# Designing a minibinder for a SAM domain-containing protein from Glomeraceae

How do you cover exposed tryptophan and leucine side chains when acidic and basic residues sit right beside them? That was the problem posed by this mostly helical site on a SAM domain-containing protein from Glomeraceae. Every structure and binding effect described here was computed, not measured.

The target, possibly a single domain of the full protein: MSSWAETIKLWETERLISFLRSDSKLEGLELDDNFFTKLSDENITGDLFLKLTGWKFKEYGMTLRQALELEDYIKDLYNRKGALGVHYVKGTGSKSSDHPN

The starting minibinder, 93 residues long: SRRRRRRRLERELDRVQDRANDVVFDILRSAGGASSSELRRLNRVSSSSSVEEIVSILRAKGASESDVRRARRELRRFLRDRRRIKRKLRRLQ

The two are predicted to dock like this:
């Protein structure tokens, strides 16, 4: 089983931000440019992002609700299964996990 | 109009919540931050009347008695204000 977390932890900050801006699962949180600018200013890589806590998101200026939902989003990235991936019978032919930009 | 009054009350509710959160988070920041479980307990107060649960967290993190008194006062004010605003919103139904 592959997870989004395994893919994301390899990403540099710019790649991470591009993914987060395009992920429809985050649209309801109303994340603004200040959030993404903070990730850039702090050089938050994919690996570091996956380790952020709700407290840290709160320190970055998120509301309490946003901070807890971002914690849950990260947990989902660790736990999401690639259900369609089980049909790759000829080896490690992998589909890119990048979202389109 | 009824729509304008509703929107004004909803903005007031947000400001009341923000004031209570600011006091609590200032105290938590001085104490080194809060764990995920503590943040989830804090979030439940915004949907429940659990002032003493939040005060318990602050005491456990070493908040001074003056900070605890301030937090308790502000949390009780938040709950009173939220109840008042919600009654006004119901009357607009």
């Amino acid at each position: 089983m592959s997870s989004w977390a395994e893919t994301i932890k390899l990403w540099e900050t710019e790649r991470l931000i591009s993914f987060l801006r395009s992920d429809s699962k985050l649209e309801g949180l109303e994340l603004d440019d200040n959030f993404f600018t903070k990730l850039s200013d702090e050089n938050i890589t994919g690996d570091l992002f996956l380790k952020l806590t709700g407290w840290k998101f709160k320190e970055y200026g998120m509301t309490l609700r946003q901070a807890l939902e971002l914690e849950d989003y990260i947990k989902d990235l660790y736990n999401r299964k690639g259900a369609l991936g089980v049909h790759y019978v000829k080896g490690t032919g992998s589909k890119s996990s990048d979202h389109p930009n | 109009s009824r729509r304008r009054r509703r929107r004004r009350l909803e903005r007031e509710l947000d400001r009341v919540q923000d004031r209570a959160n600011d006091v609590v988070f200032d105290i938590l920041r001085s104490a080194g931050g809060a764990s995920s479980s503590e943040l989830r307990r804090l979030n439940r107060v915004s949907s429940s009347s659990s002032v003493e649960e939040i005060v318990s967290i602050l005491r456990a993190k070493g908040a001074s008695e003056s900070d605890v008194r301030r937090a308790r006062r502000e949390l009780r004010r938040f709950l009173r204000d939220r109840r008042r605003i919600k009654r006004k919103l119901r009357r607009l139904q």

In the starting model, binder residues Phe25, Leu28 and Arg29 on helix 1, Ala34 in the following loop and Leu39 on helix 2 gathered around target Trp55. Helix 2 also lay against target Leu64 and Leu68 and reached the acidic pair Glu71 and Asp72. Each design below carried one mutation and was compared with the baseline, meaning the best design up to that point.

## Helix 2 and the acidic pair

Once Arg40→Lys was made, the binder was predicted to grip the target more loosely than the baseline did. The arginine had rested against target Leu68 and formed salt bridges with Glu71 and Asp72, despite the nearby positive charge of Lys75. Lysine kept the Leu68 contact and the unfavorable neighbor but lost the salt bridges. Charge alone was apparently insufficient without arginine's longer reach and broad guanidinium group.

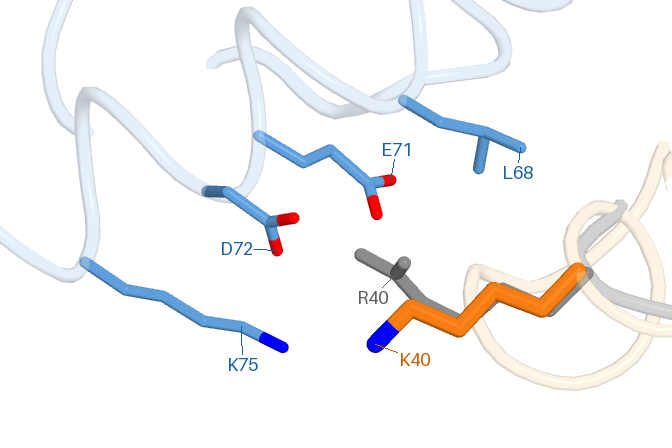
Arg40→Lys, with the old side chain in gray, the new one in orange, and target Leu68, Glu71, Asp72 and Lys75 in blue. Each close-up shows one of several predicted models, with close polar atoms joined by dashes; some don't hold up in repeat predictions, and the text doesn't count them.

With Arg40→Pro, predicted binding weakened sharply. No reliable placement on the target emerged, so there were no new contacts to inspect. Proline cannot form arginine's salt bridges, and because it lacks a backbone amide hydrogen, it may also have disturbed helix 2.

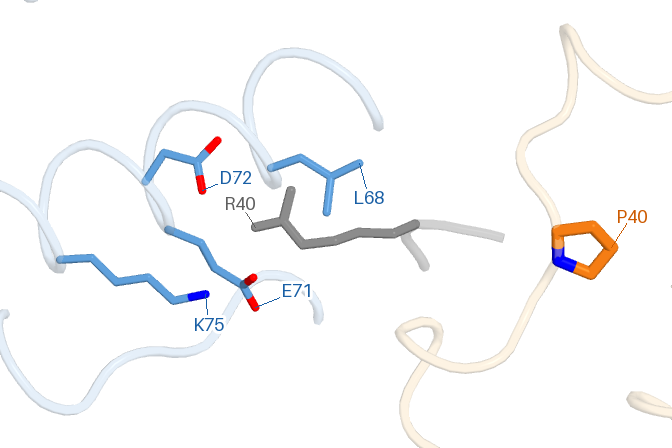
Arg40→Pro laid onto the earlier design's pose, beside target Leu68, Glu71, Asp72 and Lys75.

## The leucines against target Trp55

The Leu28→Glu form of the binder was computed to hold the target far less tightly. Leu28 had pressed against target Trp55 from helix 1, and the mutant had no convincing bound arrangement. The likely trouble was putting a carboxylate, which is costly to strip of water, where a hydrocarbon had covered the indole ring.

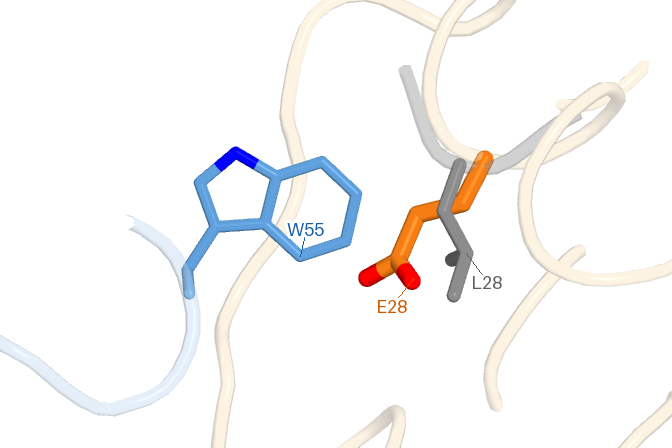
Leu28→Glu superimposed on the earlier design's pose, with target Trp55.

Variant Leu39→Thr, modelled against the target, showed a large loss in affinity. From helix 2, Leu39 had spanned target Gly54, Trp55 and Leu64, whereas the threonine version could not be positioned with any certainty. Threonine is shorter, more polar and less suited to a helix, and any of those could have contributed. The starting design remained the baseline.

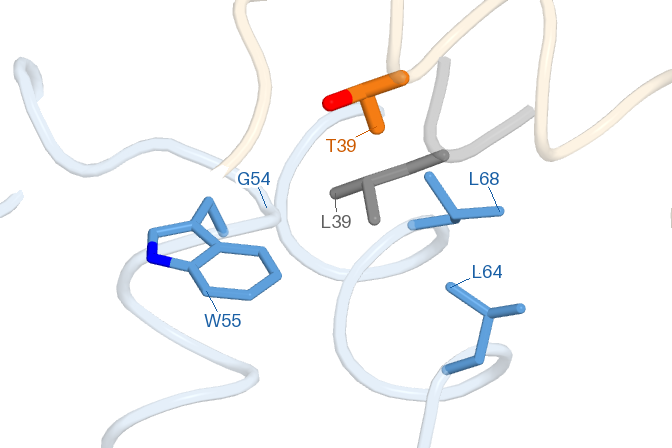
Leu39→Thr laid onto the earlier design's pose, with target Gly54, Trp55, Leu64 and Leu68.

## Outside the contact surface

The way I see it, Arg4→Ala was a predicted gain for binding, and it was carried forward into the baseline. Neither residue at this position, near the beginning of helix 1, made a lasting contact with the target, so the contacts do not explain the result. Alanine might have steadied the helix by easing repulsion within a run of arginines, but that is conjecture.

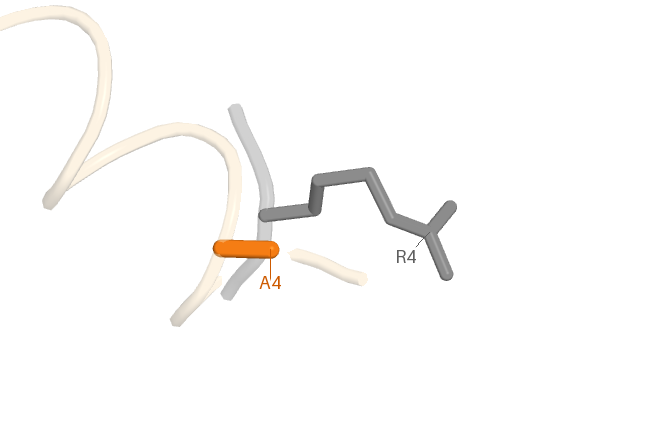
Arg4→Ala, with the old binder laid onto the new pose and no target residue near enough to draw.

Once Arg41→Lys was added, the binder was expected to grip more tightly than that new baseline, so this mutation was kept alongside Ala4. Position 41 sat on helix 2, where neither arginine nor lysine engaged the target consistently, and again the contacts offer no explanation. The same swap had hurt one position earlier, where the arginine had salt bridges to lose.

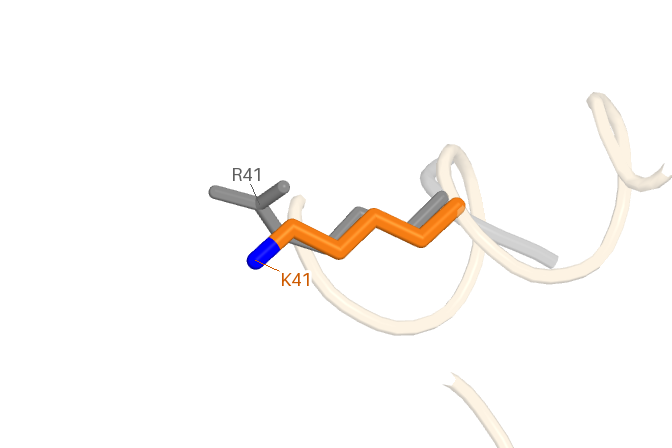
Arg41→Lys, with no target residue close enough to be shown.

## Helix 1 acids and the connecting loop

With Asp18→Asn, modelled binding became much weaker. This helix 1 residue lay against target Thr63 before and after. Elsewhere, binder Leu42 lost its contact with target Leu64, while binder Leu39 regained a Gly54 contact that the current baseline lacked. Since asparagine is close to aspartate in shape, I suspect the missing negative charge mattered, perhaps because target Arg65 was nearby.

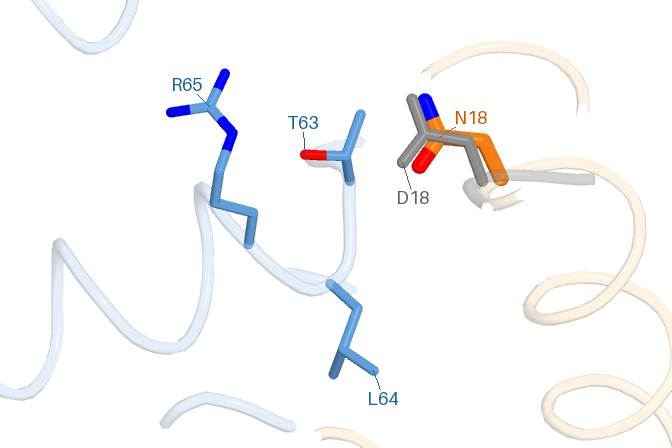
Asp18→Asn beside target Thr63, Leu64 and Arg65.

The Ala34→Phe form gripped far less tightly in the prediction. Like alanine, phenylalanine touched target Trp55 from the loop, but binder Arg29 lost its hold on that ring. Binder Leu39 picked up target Gly54 and Leu68 without making up the difference. The bulky newcomer probably disrupted the fit around the tryptophan.

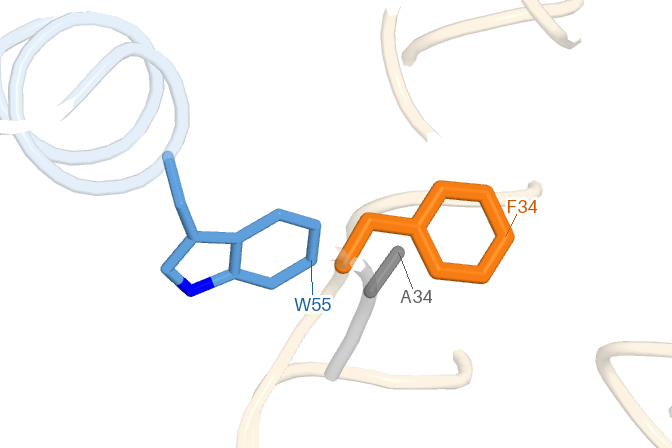
Ala34→Phe next to target Trp55.

Variant Ala34→Val came out with a large loss in computed affinity. Valine only grazed target Trp55, and binder Leu28 and Arg29 lost contact with it. Arg29 instead formed a salt bridge with target Glu59, and binder Leu39 reached Gly54. Taken with the phenylalanine result, this suggested that the loop needed a small residue for its neighbors to settle against the indole.

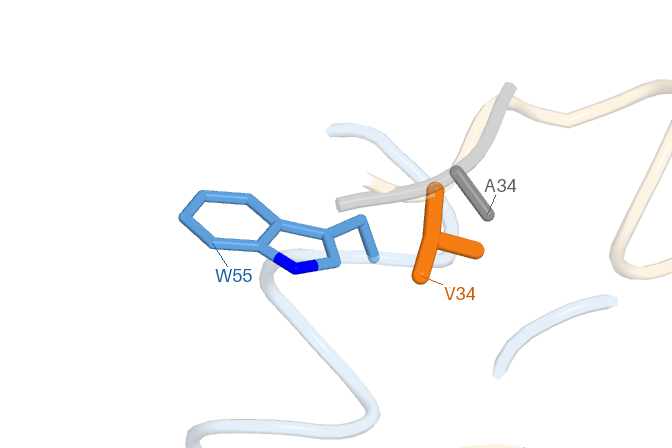
Ala34→Val next to target Trp55.

I read Asp22→Gln as a heavy loss for predicted binding. The aspartate on helix 1 had formed a salt bridge with target Lys58, which the neutral glutamine merely brushed. Binder Asp18 also came away from target Thr63, although Leu39 gained Gly54. The charge pair seems to have helped hold this stretch of helix in place.

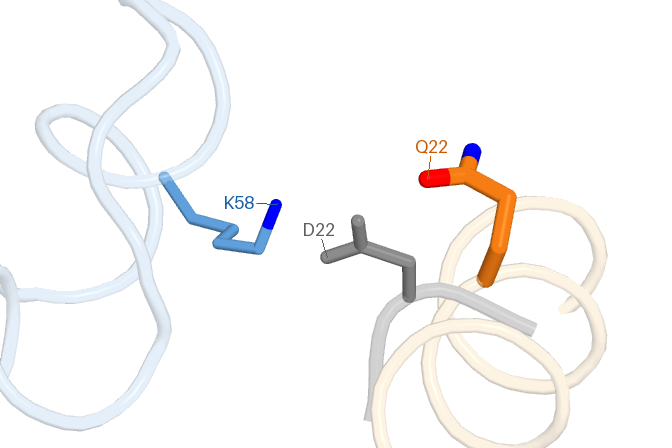
Asp22→Gln with target Lys58.

## The polar borders of the site

Once Arg40→Met was made, the modelled grip was far looser than the baseline's. Methionine could in principle mimic the arginine stem that lay on target Leu68, but it has no charge to offer Glu71 and Asp72. No trustworthy complex was obtained, which fitted the idea that a long nonpolar chain was not enough here.

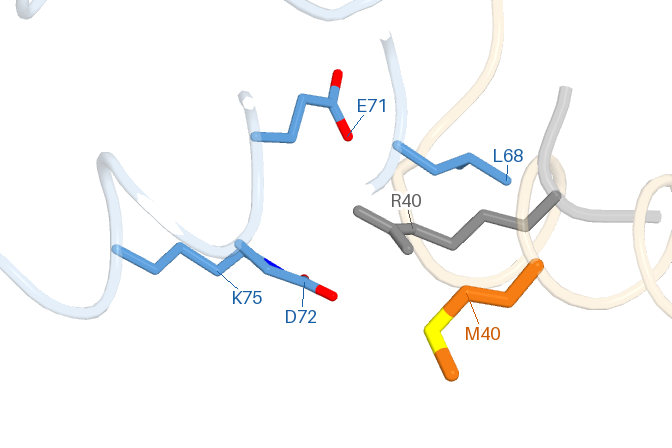
Arg40→Met overlaid on the earlier design's pose, with target Leu68, Glu71, Asp72 and Lys75.

With Asp18→Leu, computed binding fell steeply. Leucine still touched target Thr63 and nothing else changed among the contacts, so they do not account for the drop. As with asparagine, removing the negative charge was a plausible cause.

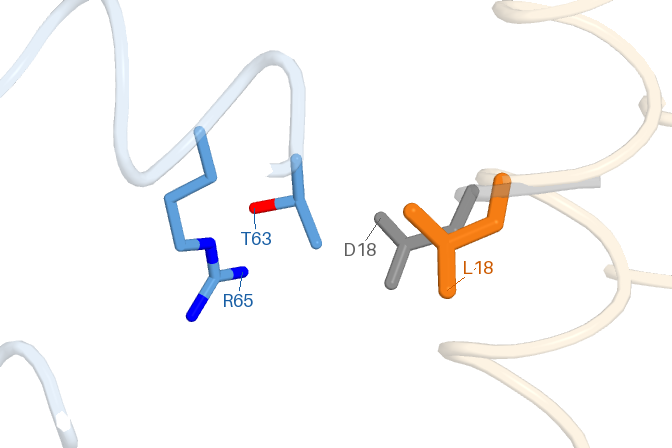
Asp18→Leu beside target Thr63 and Arg65.

## Around the indole of target Trp55

The Arg29→Trp form was predicted to bind much less tightly. On helix 1, the new tryptophan kept arginine's contact with target Trp55 and added Glu59. However, binder Ala34 lost Trp55, and binder Asn43 lost Leu64. A rigid ring may have fitted poorly here, and it also removed a positive charge near an acidic target residue.

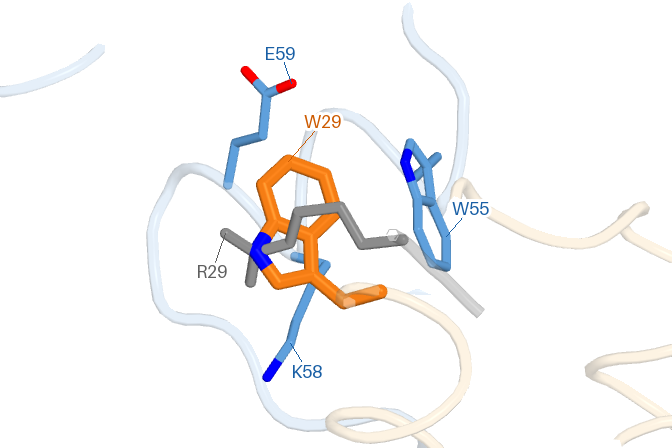
Arg29→Trp with target Trp55, Lys58 and Glu59.

Variant Arg29→Lys showed essentially no change in predicted affinity, and the baseline kept its arginine. Lysine lay against target Trp55 as arginine had. Each offers a flexible hydrocarbon stem ending in a positive charge, which presumably suited an aromatic ring with a glutamate close by.

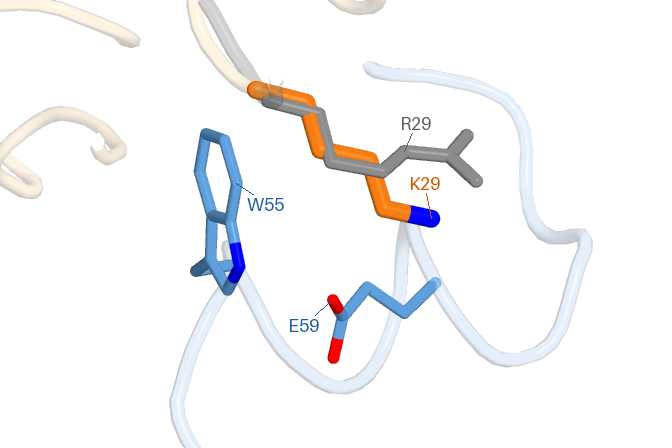
Arg29→Lys with target Trp55 and Glu59.

To my eye, Leu39→Phe was a major loss for modelled binding. The baseline's leucine touched target Trp55 and Leu64, while phenylalanine also reached Gly54, Lys58 and Leu68. Meanwhile, binder Leu42 parted from Leu64. The wider footprint may have reflected crowding, a reminder that touching more residues need not mean fitting better.

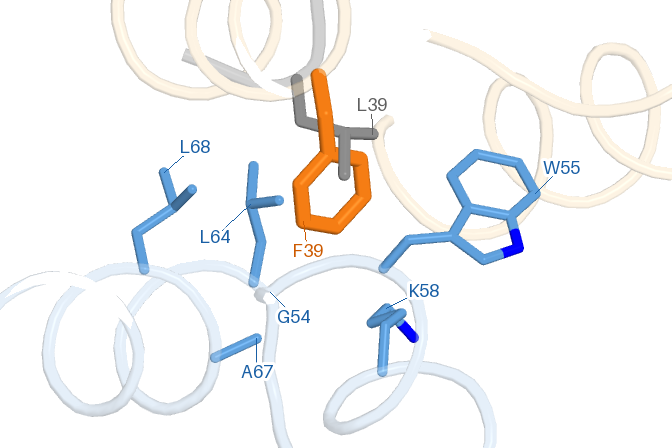
Leu39→Phe among target Gly54, Trp55, Lys58, Leu64, Ala67 and Leu68.

## Along the two binding helices

Once Asp18→Gln was in place, the binder was expected to hold on far more loosely than the baseline. Glutamine lost the contact with target Thr63 and found no stable replacement. Binder Asn21 and Leu42 also left target Leu64, and the salt bridge from binder Asp22 to Lys58 disappeared. This was another neutral replacement that fared badly, though here the disruption spread more widely.

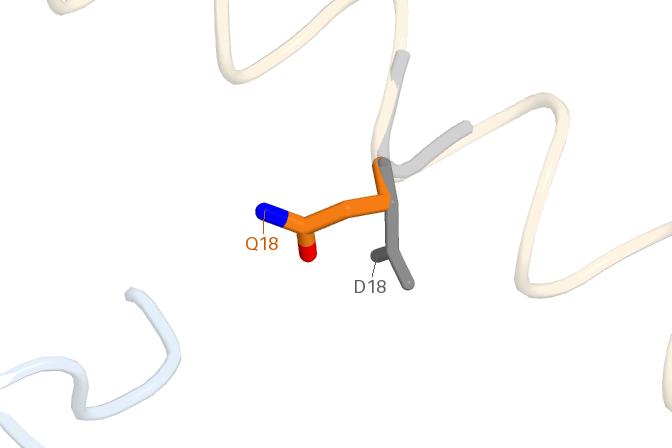
Asp18→Gln, with the old binder laid onto the new pose and no target residue within drawing distance.

With Arg40→Asn, predicted binding dropped greatly, and the binder's position on the target became uncertain. Short, neutral asparagine was unlikely to reproduce either the packing against target Leu68 or the pairing with Glu71 and Asp72. Lysine, the only replacement tried here that kept the charge, had also been the only one to retain a credible complex.

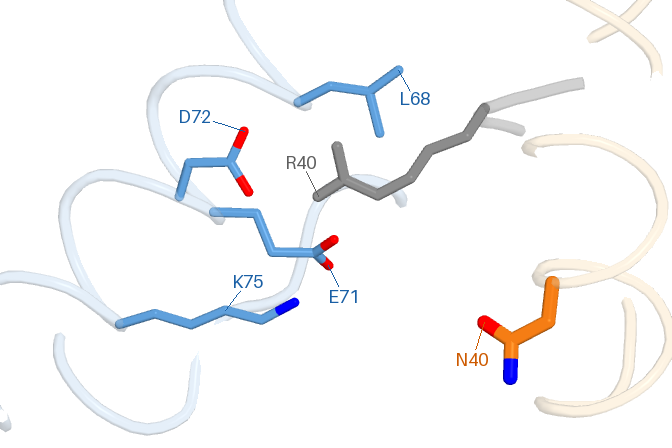
Arg40→Asn laid onto the earlier design's pose, with target Leu68, Glu71, Asp72 and Lys75.

The Leu42→Val form was computed to grip about as tightly as the baseline and was not carried forward. Valine preserved the contact from helix 2 to target Leu64, suggesting that a smaller hydrophobic side chain could do the same job.

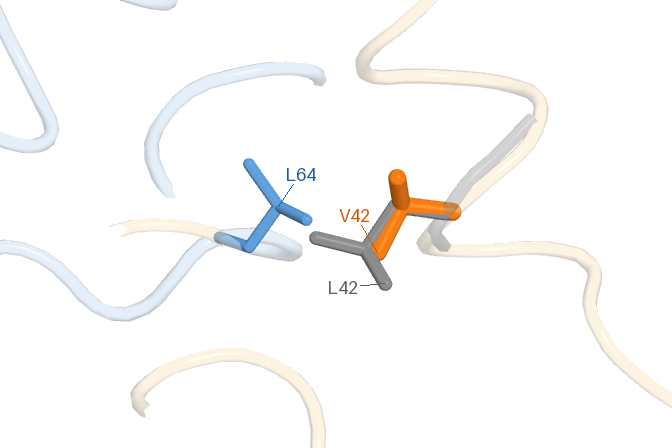
Leu42→Val against target Leu64.

Variant Arg29→Tyr gave a large loss in predicted affinity. Tyrosine kept the contact with target Trp55 and added Glu59 with no losses elsewhere, so the contacts alone do not explain it. Tyrosine and tryptophan had both fared poorly where lysine was tolerated, which pointed to a need for positive charge, flexibility or both.

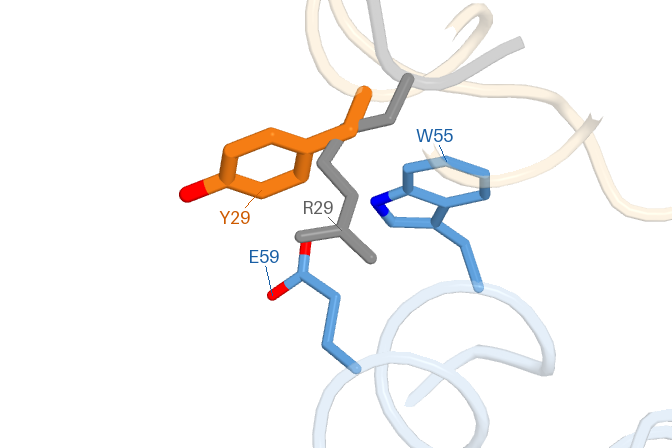
Arg29→Tyr with target Trp55 and Glu59.

## The interface as a whole

The best design overall was Arg4→Ala + Arg41→Lys, which was predicted to bind far better than the start, although neither mutated residue made a steady target contact.

Its sequence: SRRARRRRLERELDRVQDRANDVVFDILRSAGGASSSELRKLNRVSSSSSVEEIVSILRAKGASESDVRRARRELRRFLRDRRRIKRKLRRLQ

Its interface was modelled with confidence and included contacts absent from the starting model. Binder Asp14 and Asp22 formed salt bridges with target Arg65 and Lys58, respectively. Binder Asp18 met target Thr63, and binder Asn21 and Leu42 lay against target Leu64.

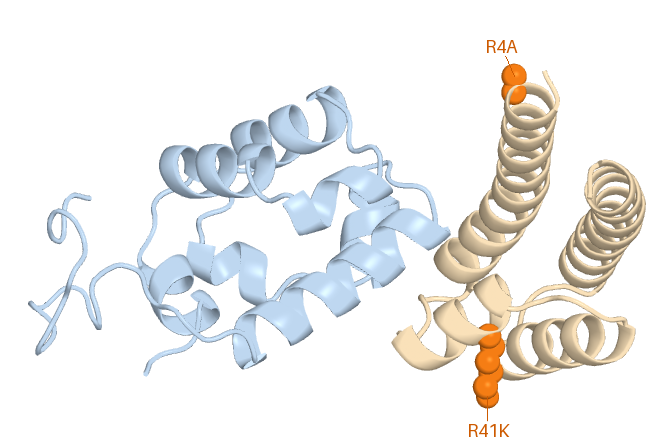
The whole final complex, with the target in pale blue, the binder in pale orange, and the changed side chains Ala4 and Lys41 as orange spheres.

For this target, the predictions favored a closely fitted cover for Trp55, built from binder Phe25, leucines at 28 and 39, a small alanine at 34, and arginine or lysine at 29. Against target Leu64, either leucine or valine served at binder position 42, with Asn21 and Asn43 alongside. Around that center, they favored arginine at binder position 40 for target Glu71 and Asp72, aspartate at 22 for Lys58, and aspartate at 18 beside Thr63. Binder Ser36 added a hydrogen bond to Glu71, but like Asp14, Asn21, Phe25 and Asn43, it was never varied, so its importance remained untested.

The predictions argued against neutralizing binder positions 18, 22 or 40, swapping Arg40 even for lysine, or making the leucines at 28 and 39 polar. They also disfavored enlarging 34 or 39 and putting an aromatic ring at 29. What they favored was keeping that matched set of shapes and charges intact while adjusting residues outside the contact surface.